Antibody variants against small ribosomal subunit protein bS6

The target is bacterial small ribosomal subunit protein bS6: MAEVIKDYELCALFRPDLEQEALDSEVATIQKLIEDRGGEMSRVDRWNKRFLAYPIKEYREGFYVIYRWFSTTELLQDLQYHLRYDDNLLRYLVLDYTEKERKRRKRLGKVQTS

The starting antibody Fv, numbered sequentially along each chain, is: VH: QVQLQESGPGLVKPSETLSLTCTVSGFSVSYANNHWVRQAPGKGLEWLGVIDRDGDTSYNTPFTSRLTISVDTSKNQFSLKLSSVTAADTAVYYCARGLSRITQHWGQGTLVTVSS VL: EIVLTQSPDFQSVTPKEKVTITCRASQSVSDDLHWYQQKPDQSPKLLIKHANLRTSGIPSRFSGSGSGTDFTLTINSLEAEDAATYYCQQSGSGPLTFGQGTKLEIK

Here is the predicted structure of the unmutated complex.
Amino acid sequence: MAEVIKDYELCALFRPDLEQEALDSEVATIQKLIEDRGGEMSRVDRWNKRFLAYPIKEYREGFYVIYRWFSTTELLQDLQYHLRYDDNLLRYLVLDYTEKERKRRKRLGKVQTS
Amino acid sequence: QVQLQESGPGLVKPSETLSLTCTVSGFSVSYANNHWVRQAPGKGLEWLGVIDRDGDTSYNTPFTSRLTISVDTSKNQFSLKLSSVTAADTAVYYCARGLSRITQHWGQGTLVTVSS
Amino acid sequence: EIVLTQSPDFQSVTPKEKVTITCRASQSVSDDLHWYQQKPDQSPKLLIKHANLRTSGIPSRFSGSGSGTDFTLTINSLEAEDAATYYCQQSGSGPLTFGQGTKLEIK
């Protein structure tokens, strides 16, 4: 069963009432899960607290964290299980960006030697 | 989980070809970018080149005429050949790999001495 | 080819103090600048990728910052085990290049 390396993005929305320490722990846990399973995290962007366009689980604000990484599809089952059962996570979306990122880098002249 | 191990002769005569093999375990050699990096005694790190997931190679400019990097998927290995060596090629040679242009996993390194 | 120049080349430091190492690129590498630690007789270990992202398991006393051409690695409270040579590496353009290294020793 051959596995293809893909470029993934996770957009995660965390509860607005998390203390800094708890938010740091949530961010680190997801990175560790991905990296322990052979993924290569390339970006973790943490946003300031933001107002939402509509309420989610009665919350009108939240912390967005955007992850980007390279991996096979193997780790996604474990990642999605973690995300589904994380009580501090209001919403999440995992996207395959492999073709979009390849085209973007080619257009910007970042021709990869890998 | 991912492990890399360099192997090959520790002594090579001037003008001959230096040949090293990196054995990869825990991940297919075909699903990563596979690099060679060297470090002369007491000196810094020097990137030599890479063979990417598509089998395309890219070599650092000083080495384009002398360096060949190849992969053997049946043995889960990738290899270095550096021709026409001199004493200046004496170094610790590392294999390294990553899923991007970052060398995330490294072997332990092997010293190659170029001497008569 | 992008040249990376580190400063200082060498620094003798007291435990618990803050250490700052800089890396300057000859042209912009955006955030494609990475930091490695190499202890004596060991292979390099990736510390920080993309300017400021610690690799999983790296202590929080290590941090990175910068973008474009000027980058900094900071060790906020030096420990004895941090005595090592530190290298920056760029992946933004052309052949991968490393800085010349910064050796940290404990006073």

All structures and outcomes here are predictions from a modeled interface, and none is measured.

The first design makes heavy Y31L in CDR-H1, where the tyrosine rests against target Ala2, Glu3 and Ile5. The substitution is expected to help, and this design becomes the parent, the best so far and the basis for comparison. Leucine touches only target Glu3, so the contacts do not explain the gain.

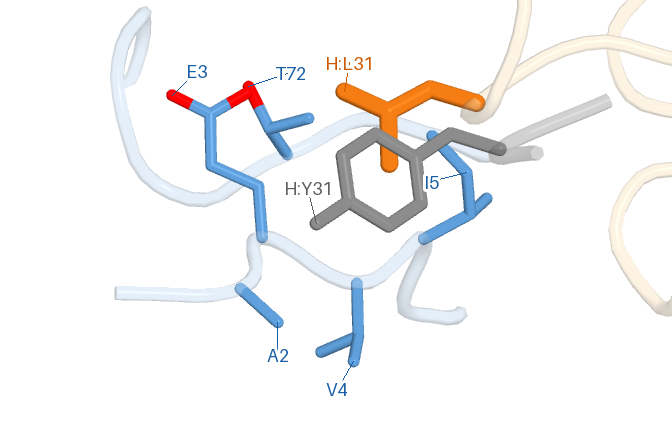
Heavy Y31L, with the old side chain in gray, the new one in orange, and target residues including Ala2, Glu3 and Ile5 in blue. Each close-up shows one of several predicted models, with close polar atoms joined by dashes; the text goes by what most predictions agree on, which may be fewer bonds.

Next comes heavy D56G + I102L. Heavy Asp56 in CDR-H2 has no steady target contact, and heavy Ile102 in CDR-H3 grazes target Glu40. The pair is predicted to make little difference, so the parent stays. Leucine sits more fully against Glu40, and light Asp31 gains a salt bridge to target Lys110, but added contacts need not bring a net benefit.

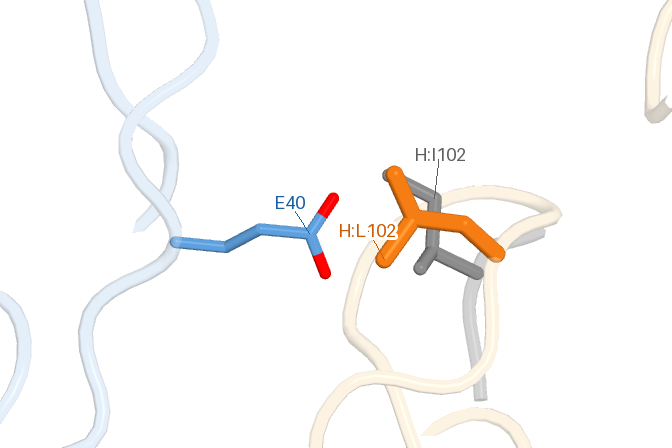
Heavy I102L beside target Glu40.

In heavy R53W + L99K, the CDR-H2 arginine being replaced touches target Ile5 and hydrogen bonds to the Ser114 backbone. The CDR-H3 leucine lies against target Ile5, Glu40 and Phe70, with a backbone hydrogen bond to Glu40. This design is predicted to destabilize the complex greatly and is dropped. No reliable bound structure emerges. Placing a charge against a largely nonpolar patch may be costly, though the tryptophan could also be responsible.

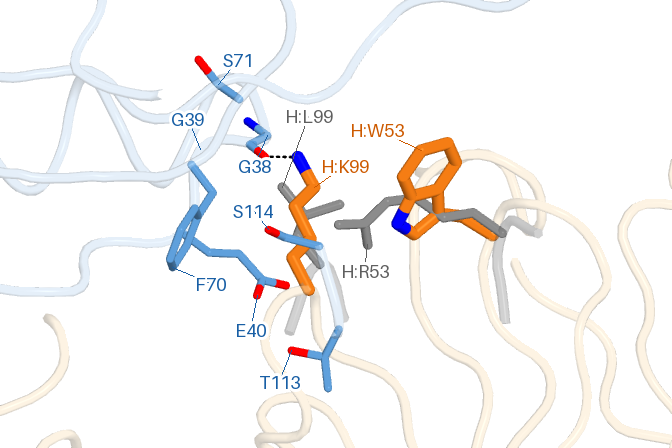
Heavy R53W + L99K with target Glu40, Phe70, Thr113 and Ser114.

Heavy D54Q + light G94S changes residues in CDR-H2 and CDR-L3 that have no lasting contact with the target. Together they are expected to help, and both enter the parent. Heavy Gln54 hydrogen bonds to target Ser114, and light Ser94 brushes target Val111. Heavy Asn33 and Arg101 gain hydrogen bonds to the backbone of target Thr113 and Gln112, respectively. A better hold on the target's C-terminal tail is a plausible reason, although neither substitution can be credited alone.

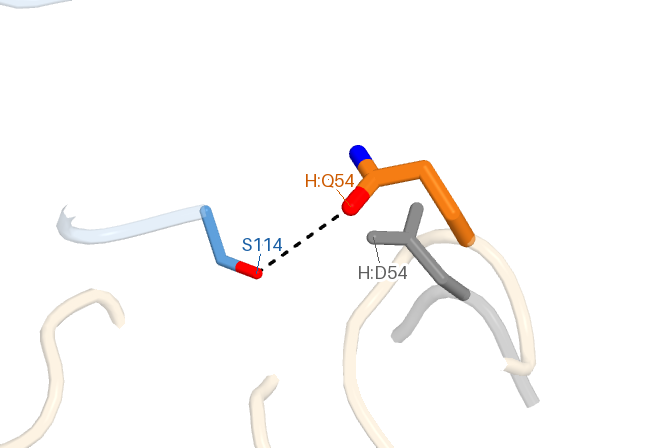
Heavy D54Q beside target Ser114.

Light S30L replaces a CDR-L1 serine that hydrogen bonds to target Lys110. The change is expected to hurt and is not kept. Leucine only skims target Leu108, and several heavy chain contacts with the tail disappear. A hydrocarbon side chain cannot accept a hydrogen bond from lysine, which probably accounts for part of the loss.

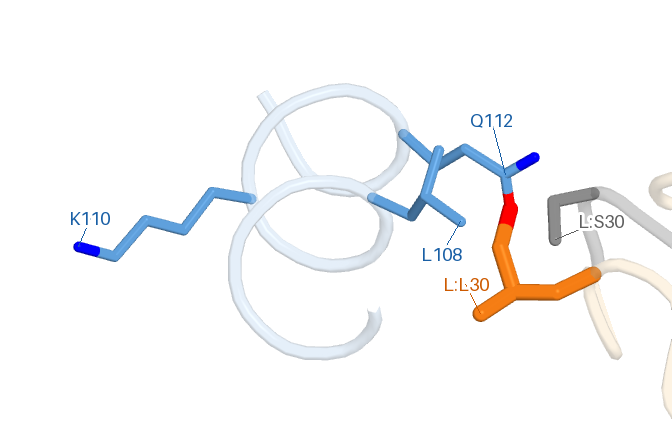
Light S30L with target Leu108, Lys110 and Gln112.

The next design is heavy Q54D + light G92N. The glutamine hydrogen bonds to target Ser114, while the CDR-L3 glycine pairs backbone to backbone with target Val111. The combination is predicted to destabilize the complex, and the parent stands. Neither new residue holds a steady contact, and the salt bridge from light Asp32 to target Arg105 is lost. The tail appears less well held, but the cost cannot be divided between the substitutions.

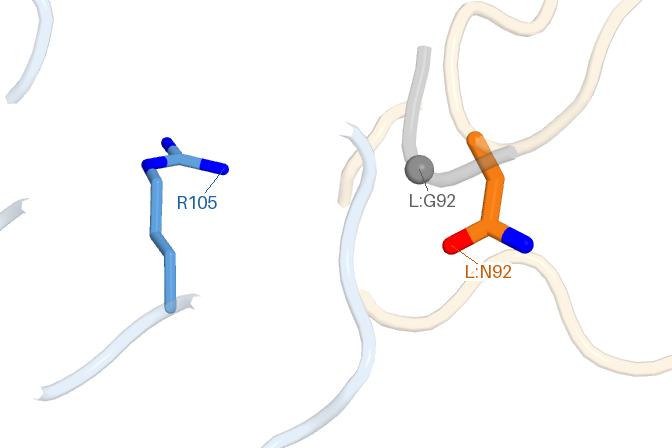
Light G92N with target Arg105.

Heavy S100R alters a CDR-H3 serine that hydrogen bonds to target Glu40 through both backbone and side chain, and nestles against target Phe70 and Thr113. It is expected to hurt badly and is discarded. Arginine forms a salt bridge with target Asp7 and still meets Phe70, but it loses the Glu40 bonds and brings its positive charge near target Arg105. Other heavy chain contacts with the tail also go. Bulk and repulsion likely outweigh the new salt bridge.

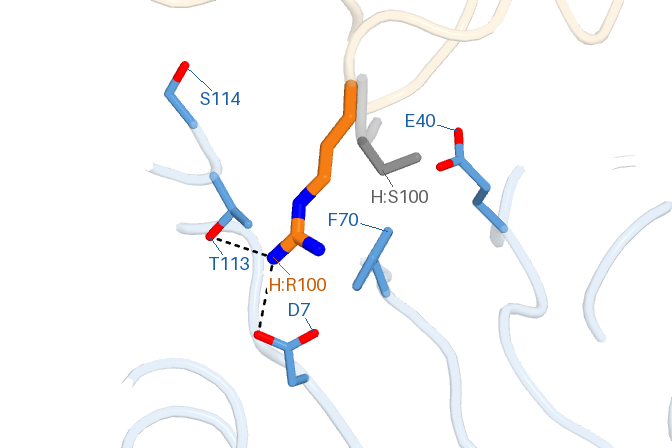
Heavy S100R among target Asp7, Glu40, Phe70 and Thr113.

Light S30D + L53Q replaces the serine bonded to target Lys110 and a CDR-L2 leucine lying along the target strand from Met41 to Val44. Strong destabilization is predicted, so neither is retained. The bound arrangement is too uncertain to give contacts. Losing nonpolar cover over the strand is a reasonable guess, but the aspartate may contribute.

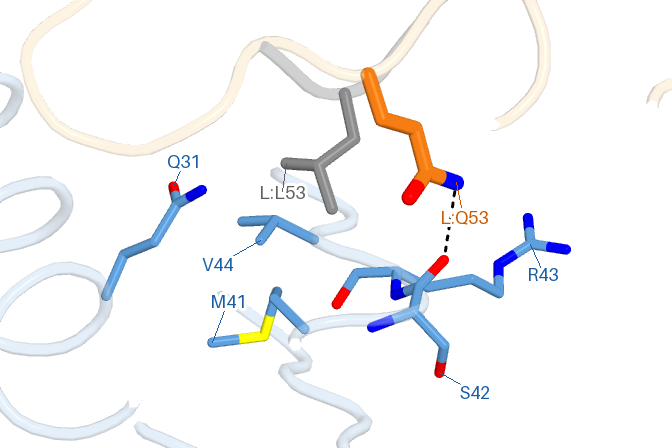
Light L53Q with target Gln31 and Met41 through Val44.

In heavy R53S + S100K, the parent's arginine touches target Ile5 and Ser114, and its serine contacts target Glu40, Phe70 and Thr113. This pair is expected to hurt greatly, leaving the parent in place. Heavy Ser53 hardly reaches target Ser114. Heavy Lys100 keeps the backbone bond to Glu40 and the Phe70 contact, yet forms no salt bridge with the glutamate. Shortening one side chain and lengthening the other may each spoil the fit.

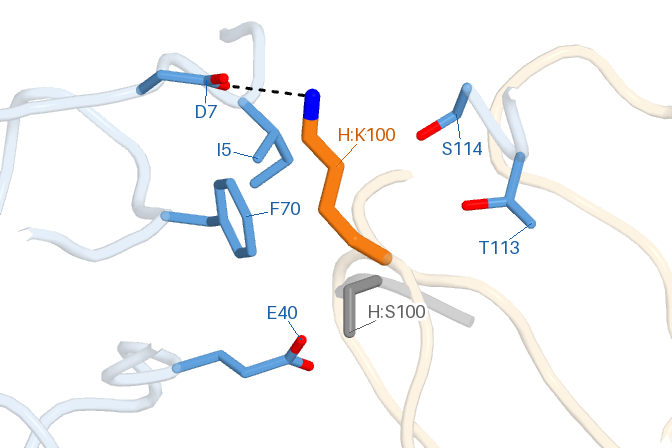
Heavy S100K with target Asp7, Glu40, Phe70 and Thr113.

Heavy N33D changes a CDR-H1 asparagine that hydrogen bonds to the backbone of target Thr113. The substitution is predicted to destabilize the complex severely and is set aside. Aspartate makes only glancing contact with Thr113, and heavy Ser100 and Arg101 lose contacts too. The likely cause is that an amide can donate a hydrogen bond to a backbone carbonyl, whereas a carboxylate of nearly the same shape cannot.

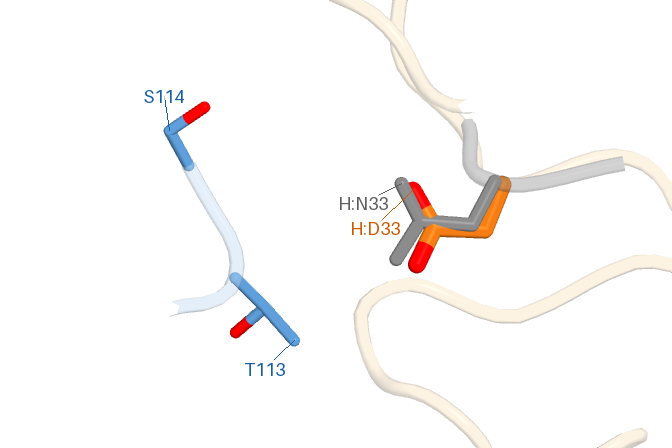
Heavy N33D beside target Thr113 and Ser114.

Heavy Q54S + S100T replaces the glutamine bonded to target Ser114 and the serine set among target Glu40, Phe70 and Thr113. These changes are expected to hurt substantially, and the parent is unchanged. Heavy Ser54 has no steady partner, while heavy Thr100 keeps the old serine's contacts. Heavy Asn33 loses its bond to target Thr113, and heavy Arg101 no longer rests on that residue. The extra methyl group might disturb the tail, or the shorter residue at heavy 54 might release it.

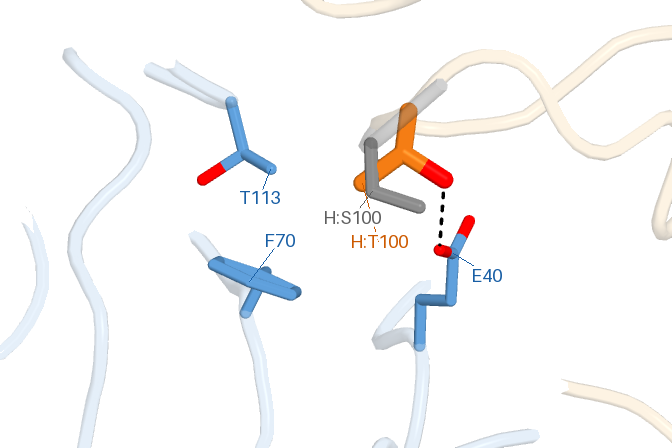
Heavy S100T among target Glu40, Phe70 and Thr113.

Next is heavy R101I + light G92N. The CDR-H3 arginine bonds to the backbone of target Gln112 and leans on Thr113, and the glycine shares a backbone hydrogen bond with target Val111. This design is predicted to stabilize the complex greatly and becomes the parent. Heavy Ile101 lies against target Thr113 and pairs with it backbone to backbone. Light Asn92 keeps the Val111 bond and adds one to target Lys110. These gains seem to outweigh losing the heavy Gln54 bond to target Ser114 and the heavy Ser100 backbone bond to target Glu40. Light G92N made no steady contact when combined with heavy Q54D, so its role probably depends on its surroundings.

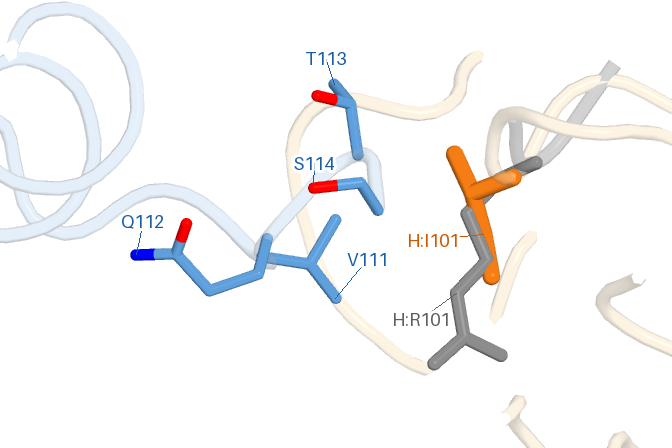
Heavy R101I alongside target Val111 through Ser114.

Heavy R53F + light D31T exchanges the arginine touching target Ile5 and Ser114, and a CDR-L1 aspartate with no persistent contact. The pair is expected to hurt considerably and is dropped. Phenylalanine keeps only the Ser114 contact, and threonine finds no steady partner. Arginine's reach or charge may matter, but so small a change in contacts does not explain the size of the effect.

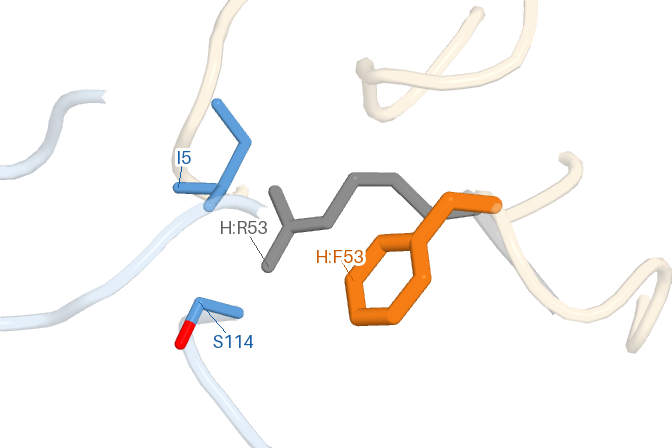
Heavy R53F with target Ile5 and Ser114.

Light N92F replaces the asparagine that bonds to target Lys110 through its side chain and to Val111 through its backbone. A large destabilization is predicted, so asparagine stays. Phenylalanine preserves the backbone bond but merely rests against Lys110, and heavy Ile101 loses its hold on target Thr113. Despite new contacts elsewhere, a polar partner for the lysine appears to position the tail better than a bulky ring does.

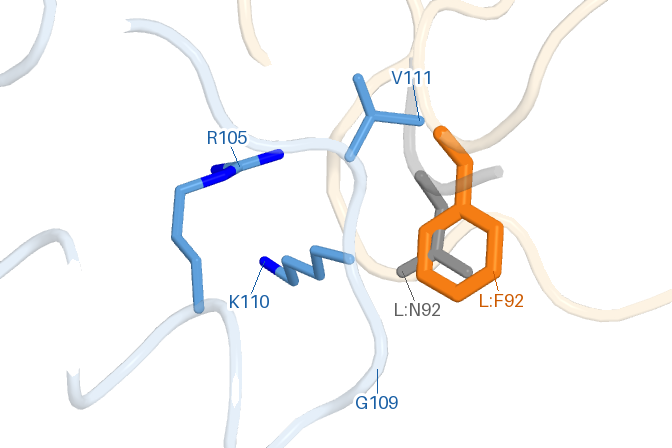
Light N92F with target Arg105, Lys110 and Val111.

Heavy L31Y puts tyrosine back where leucine now touches target Glu3 and Ile5. It is expected to hurt, and leucine is retained. Tyrosine meets the same residues, while light Ser56 loses its backbone bond to target Glu35. The local contacts offer no clear explanation, but the preference for leucine holds in both backgrounds.

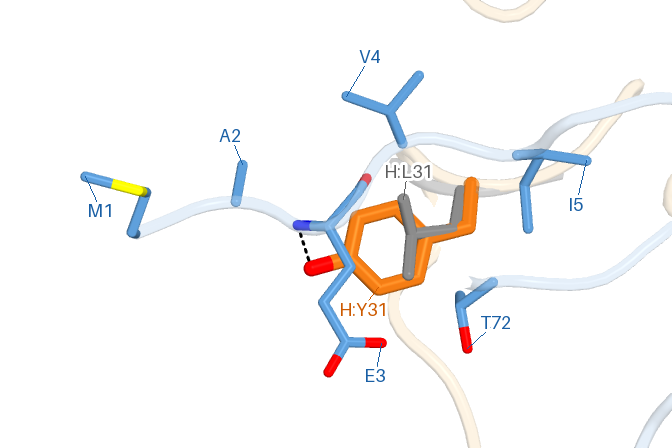
Heavy L31Y with target Met1 through Ile5 and Thr72.

Heavy I101P + light D31S changes the isoleucine paired with the backbone of target Thr113 and the aspartate that lacks a steady contact. This design is predicted to destabilize the complex strongly and is not carried forward. Proline touches target Val111 and Thr113 without the backbone bond, and serine makes no lasting contact. Proline has no amide hydrogen to donate, which is a likely cause, though its effect is not isolated.

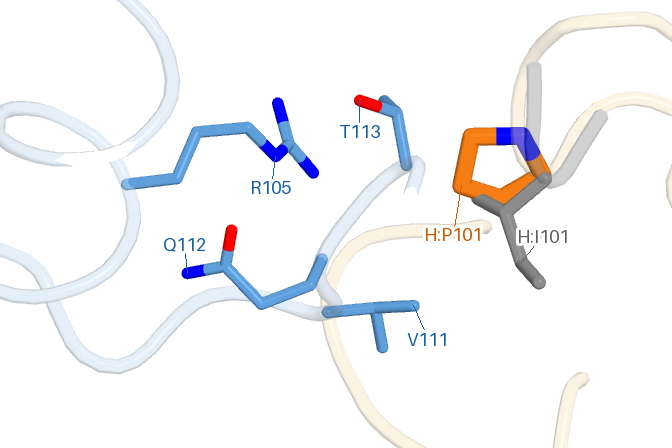
Heavy I101P with target Arg105, Val111, Gln112 and Thr113.

The best design in the series carries heavy Y31L + D54Q + R101I and light G92N + G94S, and is predicted to form a far more stable complex than the start: VH: QVQLQESGPGLVKPSETLSLTCTVSGFSVSLANNHWVRQAPGKGLEWLGVIDRQGDTSYNTPFTSRLTISVDTSKNQFSLKLSSVTAADTAVYYCARGLSIITQHWGQGTLVTVSS VL: EIVLTQSPDFQSVTPKEKVTITCRASQSVSDDLHWYQQKPDQSPKLLIKHANLRTSGIPSRFSGSGSGTDFTLTINSLEAEDAATYYCQQSNSSPLTFGQGTKLEIK

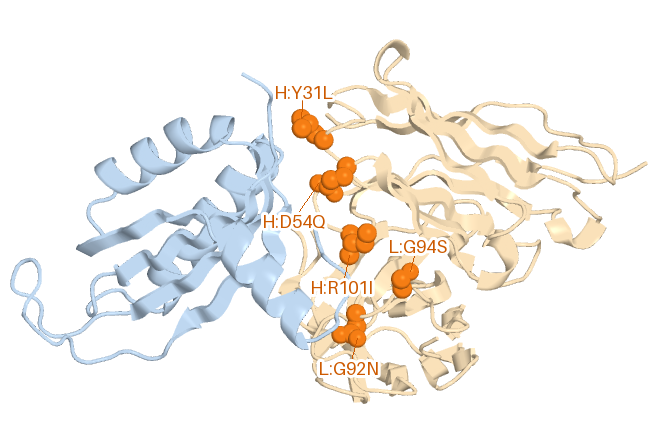
The whole final complex, with the target in pale blue, the binder in pale orange, and side chains that differ from the start as orange spheres.

The predictions favor a binder that holds the target's C-terminal tail by its backbone and offers polar partners to the nearby basic residues. Heavy Ile101 and light Asn92 pair with the backbone of target Thr113 and Val111. Light Ser30 and Asn92 hydrogen bond to target Lys110, and light Asp32 forms salt bridges with target Arg105 and Lys110. Heavy Gln54 and light Ser94 are favored as a pair, though neither keeps a steady contact in the final model.

Elsewhere, the predictions favor aliphatic side chains: heavy Leu31 against target Glu3 and Ile5, heavy Leu99 against target Ile5, Glu40 and Phe70, and light Leu53 along target Met41 to Val44. They also favor a small serine at heavy 100, a neutral amide at heavy 33 and a long arginine at heavy 53. Single substitutions argue against tyrosine at heavy 31, aspartate at heavy 33, arginine at heavy 100, and nonpolar replacements at light 30 and 92. Paired substitutions suggest, with less certainty, avoiding charge at heavy 99, a polar residue at light 53, proline at heavy 101 and the loss of heavy Arg53.